The target is the probable chemoreceptor glutamine deamidase CheD.

Target sequence: MSQAVNVGISDMKIVNVPNGLISYALGSCVGICIIDKAAKIAGMAHIMLPYNNNSDKSNVFKYADTGIDEMIRQMERLGGLRSRMIAKIAGGAKMFDIKGSSTIGNIGERNVAATKETLQKLKIKLFAEDVGLNYGRTITFDSVTGNLTIKSFGKDLKVI

Starting minibinder: MKEEELLFQSAVEKKDFEKVLEYIGEKYKAKLVKISYLIVDGKDVFYRKYESEKGILDLYAIPDGDYIFVSVFFRRR

A model of the two together, with the target as the first chain:
């Protein structure tokens, strides 16, 4: 296996085949993985919040709407075509199930919804997902196969 | 030697932070044993240490606008 490039919180990386991408311990955050096999490139974004409603220009990758858009634009500049791109996503868990606050457990769900809405608007096919539930996920995206491997504490590995 | 593992990272609204701290203690059956404040790379970081029978939880909280970004690490005894 070639070297996995780390994608931290509110960040995005694009790699060439055969390098991989890894992002650790997604809670309410969503990892968005996009591959264009013909262009031999893969990207991963690690977003925290659903929409950039206040036009925050300091970091577009903090938000699903601006983060996905910018990742796709950068992949296009590298020779990617939207018609060939496929996406796989993971994360968006409800880590805090607290009575008396309707918004605490909701951020993960909102991130997933914003991610799916954005992919649809940008015409990127969503091929697979492992989202929601109540546990953290570490994800590794393989630019050779397009496999997304998901590791969670105390659970068997899952490949989507 | 027990290595530290990042369990999860999650956003919460600032107004809910105290409830999250209570939730962590209840969910992991852990007692809050240390409160401190750090500056890391020029950012304010609120630190909480919890102890449980299974190990130690280190909670780091970074405020950003109306949100706090929480990272929870675990070290097994």
């Amino acid at each position: 296996m070639s070297q996995a490039v780390n994608v931290g919180i509110s960040d995005m990386k694009i790699v060439n085949v055969p390098n991989g991408l890894i992002s650790y311990a997604l809670g309410s955050c969503v990892g968005i993985c996009i591959i264009d096999k013909a262009a031999k490139i893969a990207g991963m974004a690690h977003i925290m919040l659903p929409y950039n409603n206040n036009s925050d220009k300091s970091n577009v990758f903090k938000y699903a709407d601006t983060g996905i858009d910018e990742m796709i634009r950068q992949m296009e500049r590298l020779g990617g075509l939207r018609s060939r791109m496929i996406a796989k996503i993971a994360g968006g868990a409800k880590m805090f199930d607290i009575k008396g606050s309707s918004t605490i457990g909701n951020i993960g769900e909102r991130n997933v919804a914003a991610t799916k809405e954005t992919l649809q608007k940008l015409k990127i096919k969503l091929f697979a997902e492992d989202v929601g539930l109540n546990y953290g996920r570490t994800i590794t995206f393989d630019s050779v196969t397009g496999n997304l491997t998901i590791k969670s504490f105390g659970k068997d590995l899952k490949v989507i | 030697m027990k290595e530290e593992e990042l369990l999860f990272q999650s956003a919460v609204e600032k107004k809910d932070f105290e409830k999250v701290l209570e939730y962590i203690g209840e969910k992991y059956k852990a007692k809050l044993v240390k409160i401190s404040y750090l500056i890391v790379d020029g950012k304010d970081v609120f630190y909480r240490k919890y102890e449980s029978e299974k190990g130690i939880l280190d909670l780091y909280a970074i405020p950003d606008g109306d949100y706090i970004f929480v990272s929870v690490f675990f070290r097994r005894r």

Every structure and binding outcome here comes from computation, not measurement.

Our first trial is E5Q, on the binder's first strand, where Glu5 just grazes target Phe153. Introduced into this binder, E5Q is neutral for predicted binding. Gln5 settles against Phe153 to no evident benefit, so the starting design remains the parent, our best design so far.

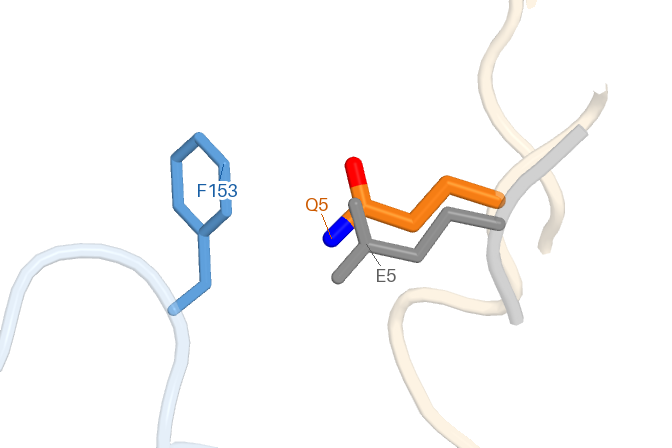
E5Q beside target Phe153, with the old side chain gray, the new one orange and the target's residues blue. Each close-up shows one of several predicted models, with close polar atoms joined by dashes; the description keeps to bonds found in a majority of the models.

Next, M1S replaces the binder's first residue, which has no lasting contact with CheD. The modeled complex suggests tighter binding, and this becomes the parent. Ser1 makes no steady contact either. Elsewhere, binder Gln9 gains a hydrogen bond and binder Ser10 loses one, but the contacts don't explain the gain.

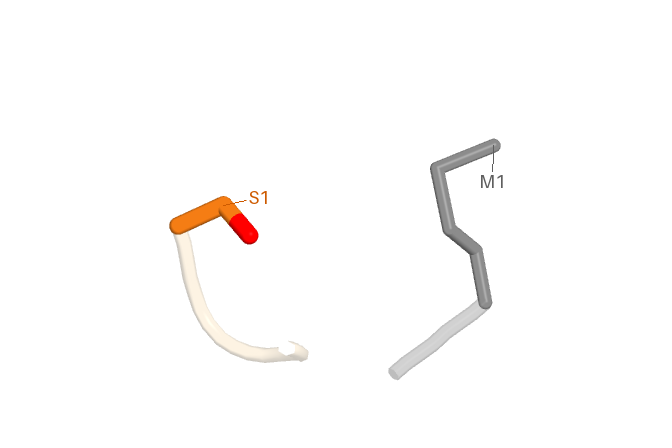
M1S, with the old binder laid onto the new pose.

Y67F removes the hydroxyl from Tyr67, which lies on the fifth strand against target Leu49 and Ile107. Predicted binding is worse than the parent's. Phe67 keeps both partners, so the hydroxyl may matter indirectly. We keep the tyrosine.

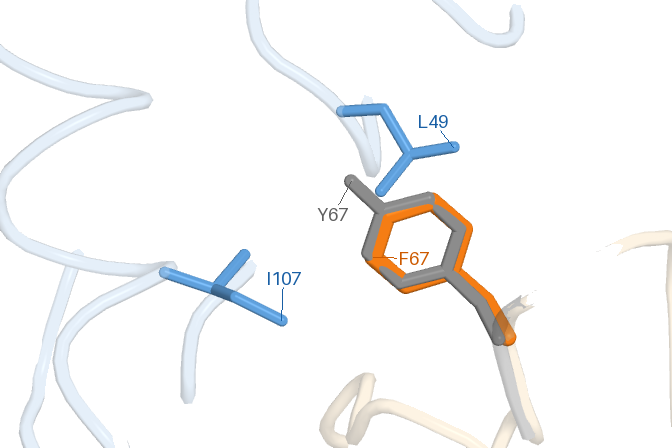
Y67F with target Leu49 and Ile107.

On the same strand, F69A removes a ring that rests on target Met48, Leu49 and Lys62. Honestly, the mutant looks like a step backward in the prediction. Ala69 only brushes target Ile9 and Met48, and is probably too small to cover this largely nonpolar patch.

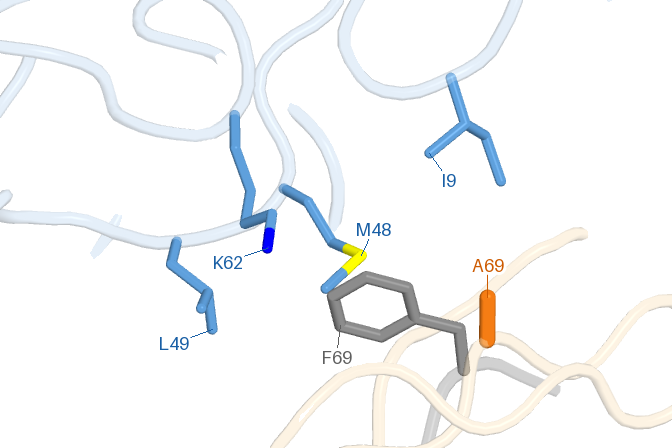
F69A among target Ile9, Met48, Leu49 and Lys62.

Back on the first strand comes S10A. Binder Ser10 hydrogen-bonds to the backbone of target Ser28 and touches target Phe96. The replacement is a predicted improvement, and we carry it forward. Ala10 gives up the hydrogen bond but stays against Phe96, suggesting that a small nonpolar group suits this spot better than a hydroxyl.

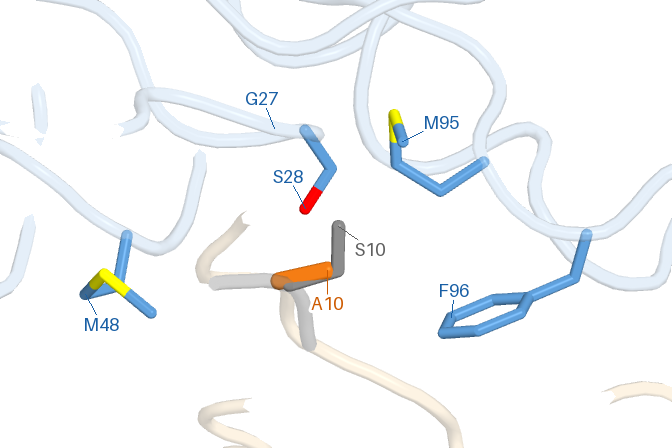
S10A with target Ser28, Met95 and Phe96.

A10M now lengthens that alanine next to target Phe96. The model suggests much looser binding than the parent's. Met10 reaches target Met95 as well, but more contact need not mean a better fit: the long side chain probably crowds a tight space. Alanine stays.

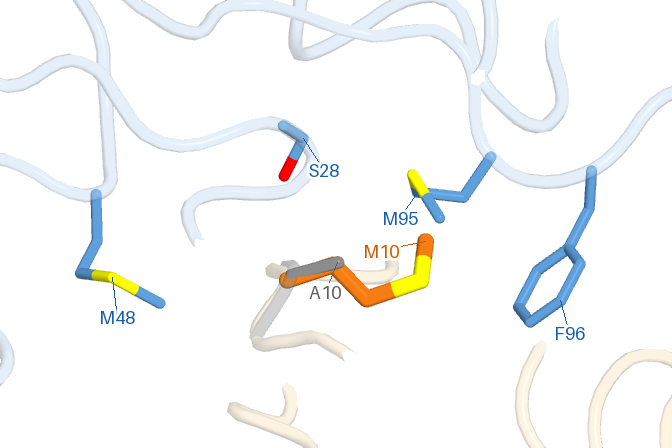
A10M near target Ser28, Met48, Met95 and Phe96.

F8V changes binder Phe8, which also lies against target Met95 and Phe96. Binding is expected to be far worse than the parent's. Val8 holds on to Met95 but loses Phe96, so the likely cost is the lost packing between aromatic rings.

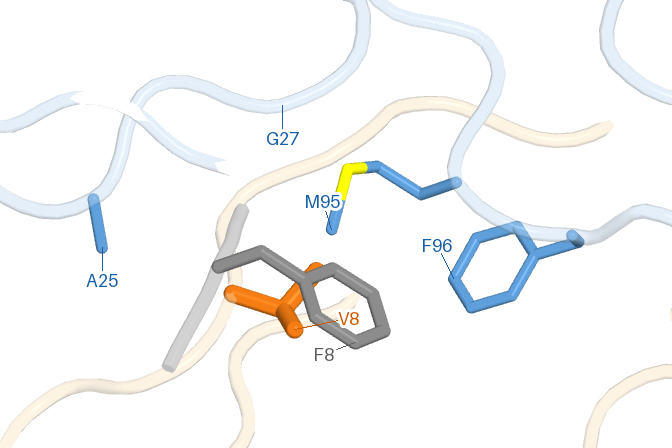
F8V facing target Met95 and Phe96.

Next door is Q9T. Binder Gln9 touches target Ile9 and hydrogen-bonds to the backbone of target Tyr24, while its own backbone pairs with target Ala25, Gly27 and Ser28. In the model, this mutant looks like a wash, and the parent stays. Thr9 loses the Tyr24 bond, picks up target Met48 and keeps the backbone pairing, which may matter more.

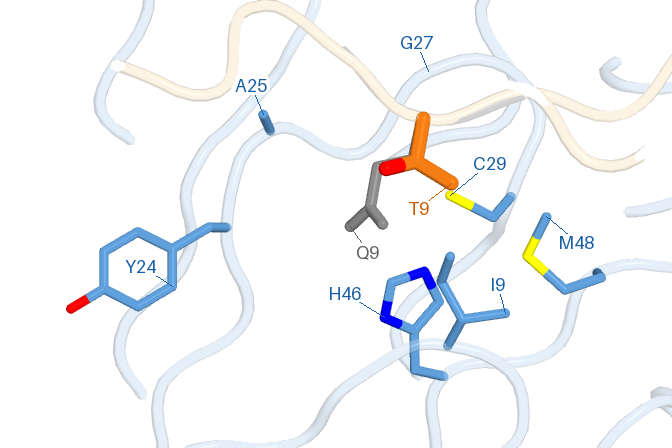
Q9T with target Ile9, Tyr24, Ala25, Gly27 and Met48.

D64Q takes the charge off fourth-strand Asp64, which forms a salt bridge with target Lys62. In this binder, it is a large setback for predicted binding. Gln64 lies against target Met48 instead, and binder Phe69 loses target Leu49 and Lys62. The charge pair plausibly both attracts the target and organizes the packing nearby.

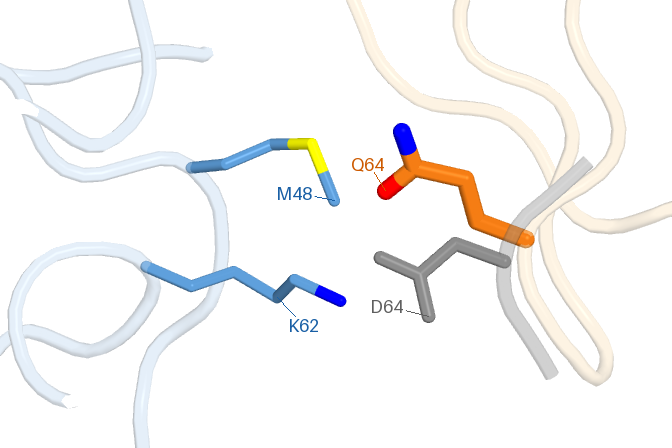
D64Q beside target Met48 and Lys62.

Now a pair, E5I+F69L. Binder Glu5 skims target Phe153, while binder Phe69 in this parent covers target Ile9, Met48, Leu49 and Lys62. The modeled complex points to looser binding. Ile5 rests on Phe153, but Leu69 retains only Ile9. The missing ring is the likelier cause, given F69A, though this trial cannot separate the replacements.

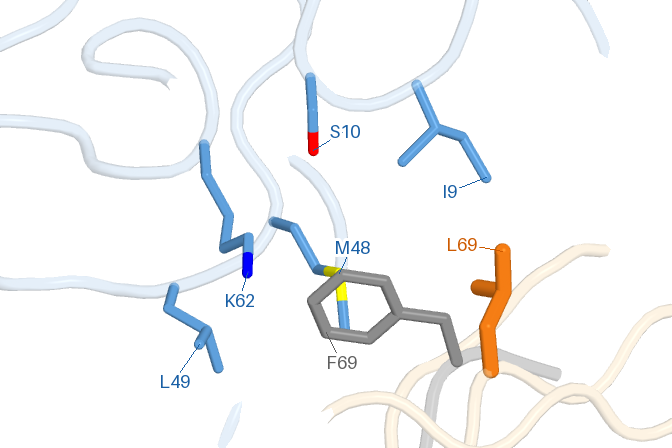
F69L among target Ile9, Met48, Leu49 and Lys62.

F8M puts a flexible chain in place of the binder ring that meets target Met95 and Phe96. Computed binding falls far below the parent's. Met8 still touches both residues, so reaching them is apparently not enough. A flat, rigid ring probably fits them more closely.

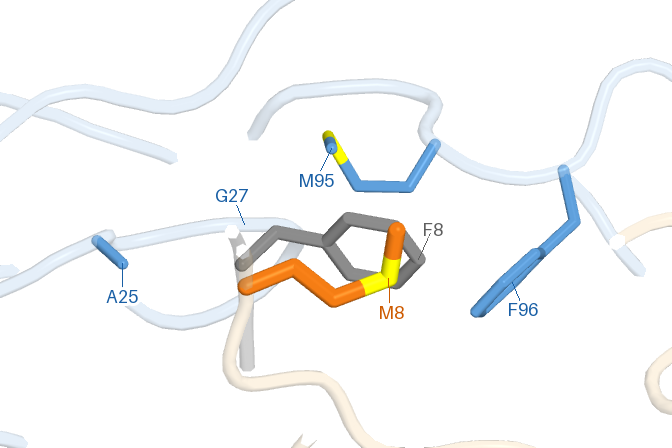
F8M facing target Met95 and Phe96.

Q9D puts an acid where binder Gln9 touches target Ile9 and bonds to the backbone of target Tyr24. Frankly, the prediction looks like a big step backward. Asp9 keeps the backbone pairing and loses the Tyr24 bond. Threonine lost that bond harmlessly, so the likelier problem is a negative charge partly shielded from water.

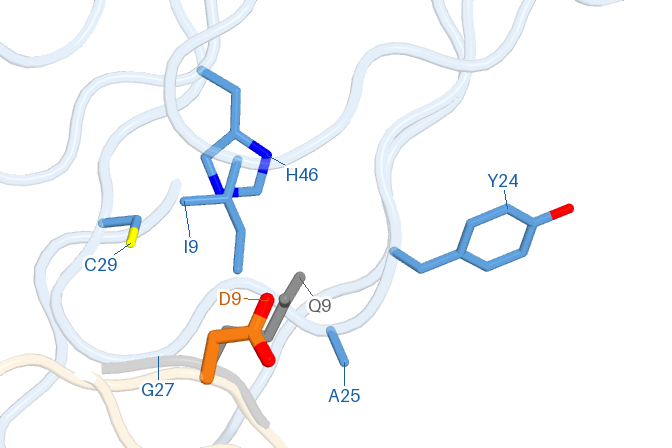
Q9D with target Ile9, Tyr24, Ala25 and Gly27.

In V12M+Y67V, binder Val12 starts out just within reach of target Phe96 and Ile107, and binder Tyr67 sits on target Leu49 and Ile107. Together, the replacements are a major predicted setback. Met12 presses on Phe96, while Val67 loses Ile107. Either added bulk at 12 or lost coverage at 67 could be responsible.

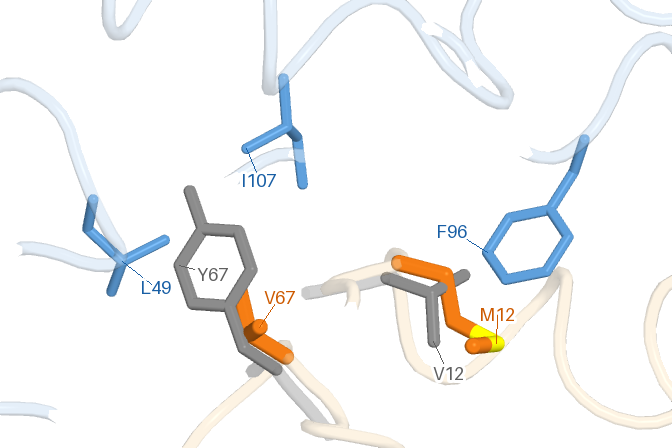
V12M+Y67V with target Leu49, Phe96 and Ile107.

Q9N shortens binder Gln9 but keeps an amide, the group that bonds to target Tyr24. The model suggests essentially unchanged binding, so we keep the parent. Asn9 preserves that bond and the backbone pairing. Since asparagine is close to aspartate in size, this supports charge as the trouble with Q9D.

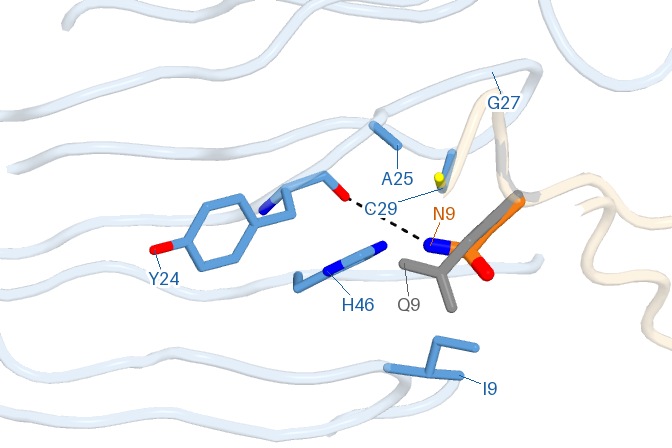
Q9N with target Ile9, Tyr24, Ala25 and Gly27.

L6E brings a charge to first-strand Leu6, which leans on target Tyr24 and Ala25. Predicted binding is on par with the parent's, and leucine stays. Glu6 trades those partners for target Phe153, which binder Arg76 now touches too. The new contacts may offset the old, or this position may simply contribute little.

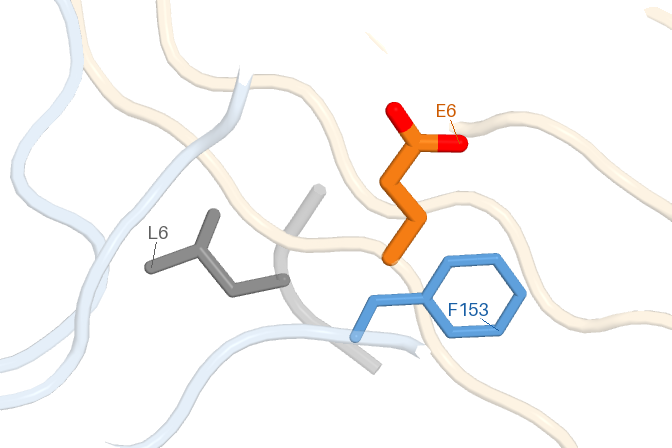
L6E near target Phe153, with the old binder laid onto the new pose.

F69Y adds a hydroxyl to the binder ring spanning target Ile9, Met48, Leu49 and Lys62. As modeled, this mutant looks like a step backward. Tyr69 keeps only Met48, perhaps because the ring must shift to accommodate its polar tip.

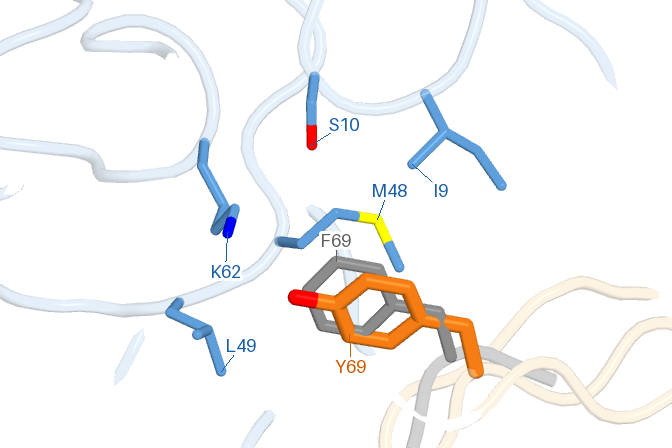
F69Y among target Ile9, Met48, Leu49 and Lys62.

F8I+E13N alters binder Phe8, on target Met95 and Phe96, and binder Glu13, which forms a salt bridge with target Arg110. The pair is a severe setback for computed binding. Ile8 loses Phe96, and Asn13 has no steady partner. The other Phe8 variants suggest that losing the ring could suffice, leaving the salt bridge's worth uncertain.

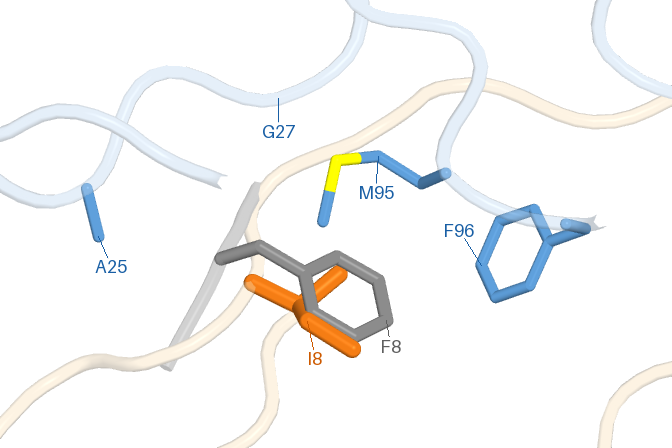
F8I facing target Met95 and Phe96.

Y47H+R48Y changes the binder's third strand, where neither Tyr47 nor Arg48 keeps contact with CheD. The modeled complex suggests tighter binding, and this becomes the parent. His47 and Tyr48 have no steady target partners either. The contacts offer no explanation, and neither replacement can take the credit alone.

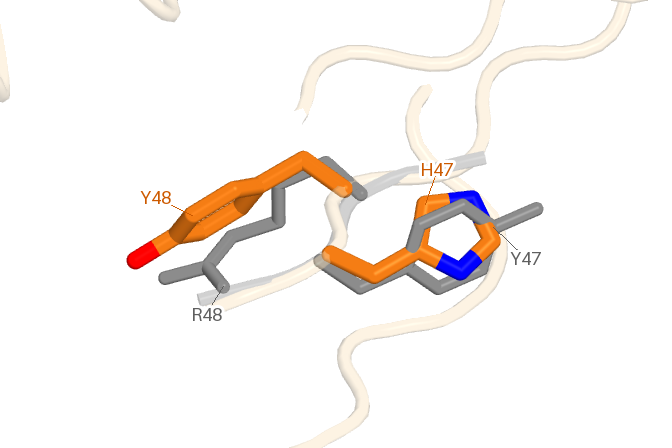
A close view of Y47H+R48Y on the binder.

A10S+Y23A changes binder Ala10, against target Phe96, and first-helix Tyr23, which lies across target Phe96, Asp97 and Ile98. Predicted binding is worse than the parent's, so neither is kept. Binder Ser10 bonds to the backbone of target Ser28 but leaves Phe96, and Ala23 merely grazes Ile98. Serine was already the poorer option at 10, so we cannot tell how much the missing tyrosine costs.

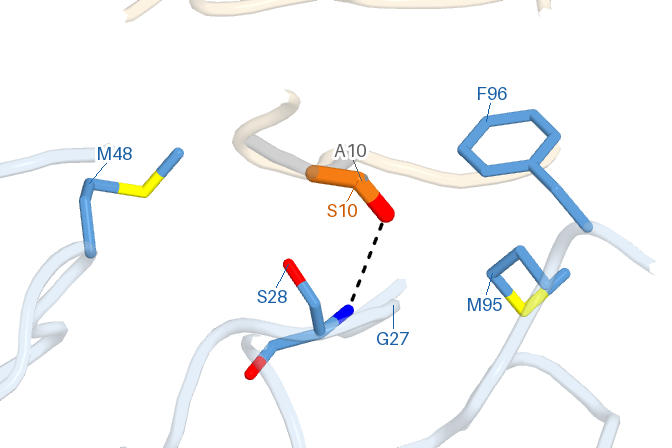
A10S with target Ser28, Met95 and Phe96.

The best design in the series therefore carries M1S+S10A+Y47H+R48Y. Its predicted binding is far better than the starting design's, and its interface is modeled with confidence.

Final sequence: SKEEELLFQAAVEKKDFEKVLEYIGEKYKAKLVKISYLIVDGKDVFHYKYESEKGILDLYAIPDGDYIFVSVFFRRR

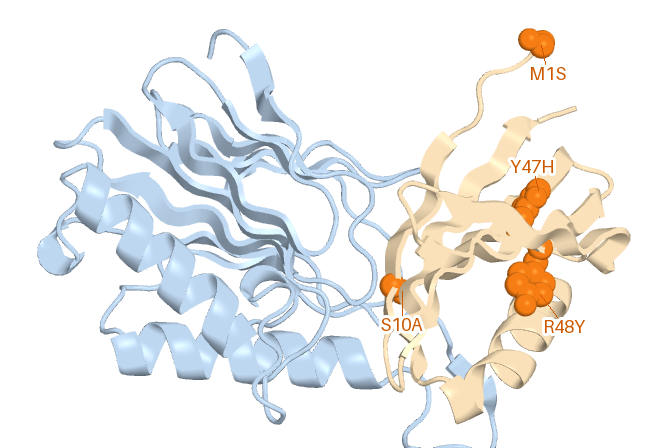
The whole final complex, with CheD pale blue, the binder pale orange and side chains that differ from the start as orange spheres.

So what does CheD want from a binder? The predictions favor a first strand whose backbone pairs with target Ala25 and Gly27, with an uncharged glutamine, asparagine or threonine at binder position 9. On either side, they favor phenylalanine at 8, against target Met95 and Phe96, and a small alanine at 10. Binder Val20 and Tyr23 also cover target Phe96, though neither is tested alone.

Further along the binder, they favor Asp64 opposite target Lys62, Tyr67 on target Leu49 and Ile107, and Phe69 across the patch around target Met48. Binder positions 5 and 6 tolerate the single replacements tried, while Ser1 and the His47 and Tyr48 pair are favored for reasons the contacts don't reveal.

For predicted binding, the things to avoid in the binder are losing the ring at 8 or 69, a negative charge at 9, bulk at 10 and a neutral amide at 64. Even a hydroxyl counts: the predictions favor keeping it at 67 and leaving it off at 69.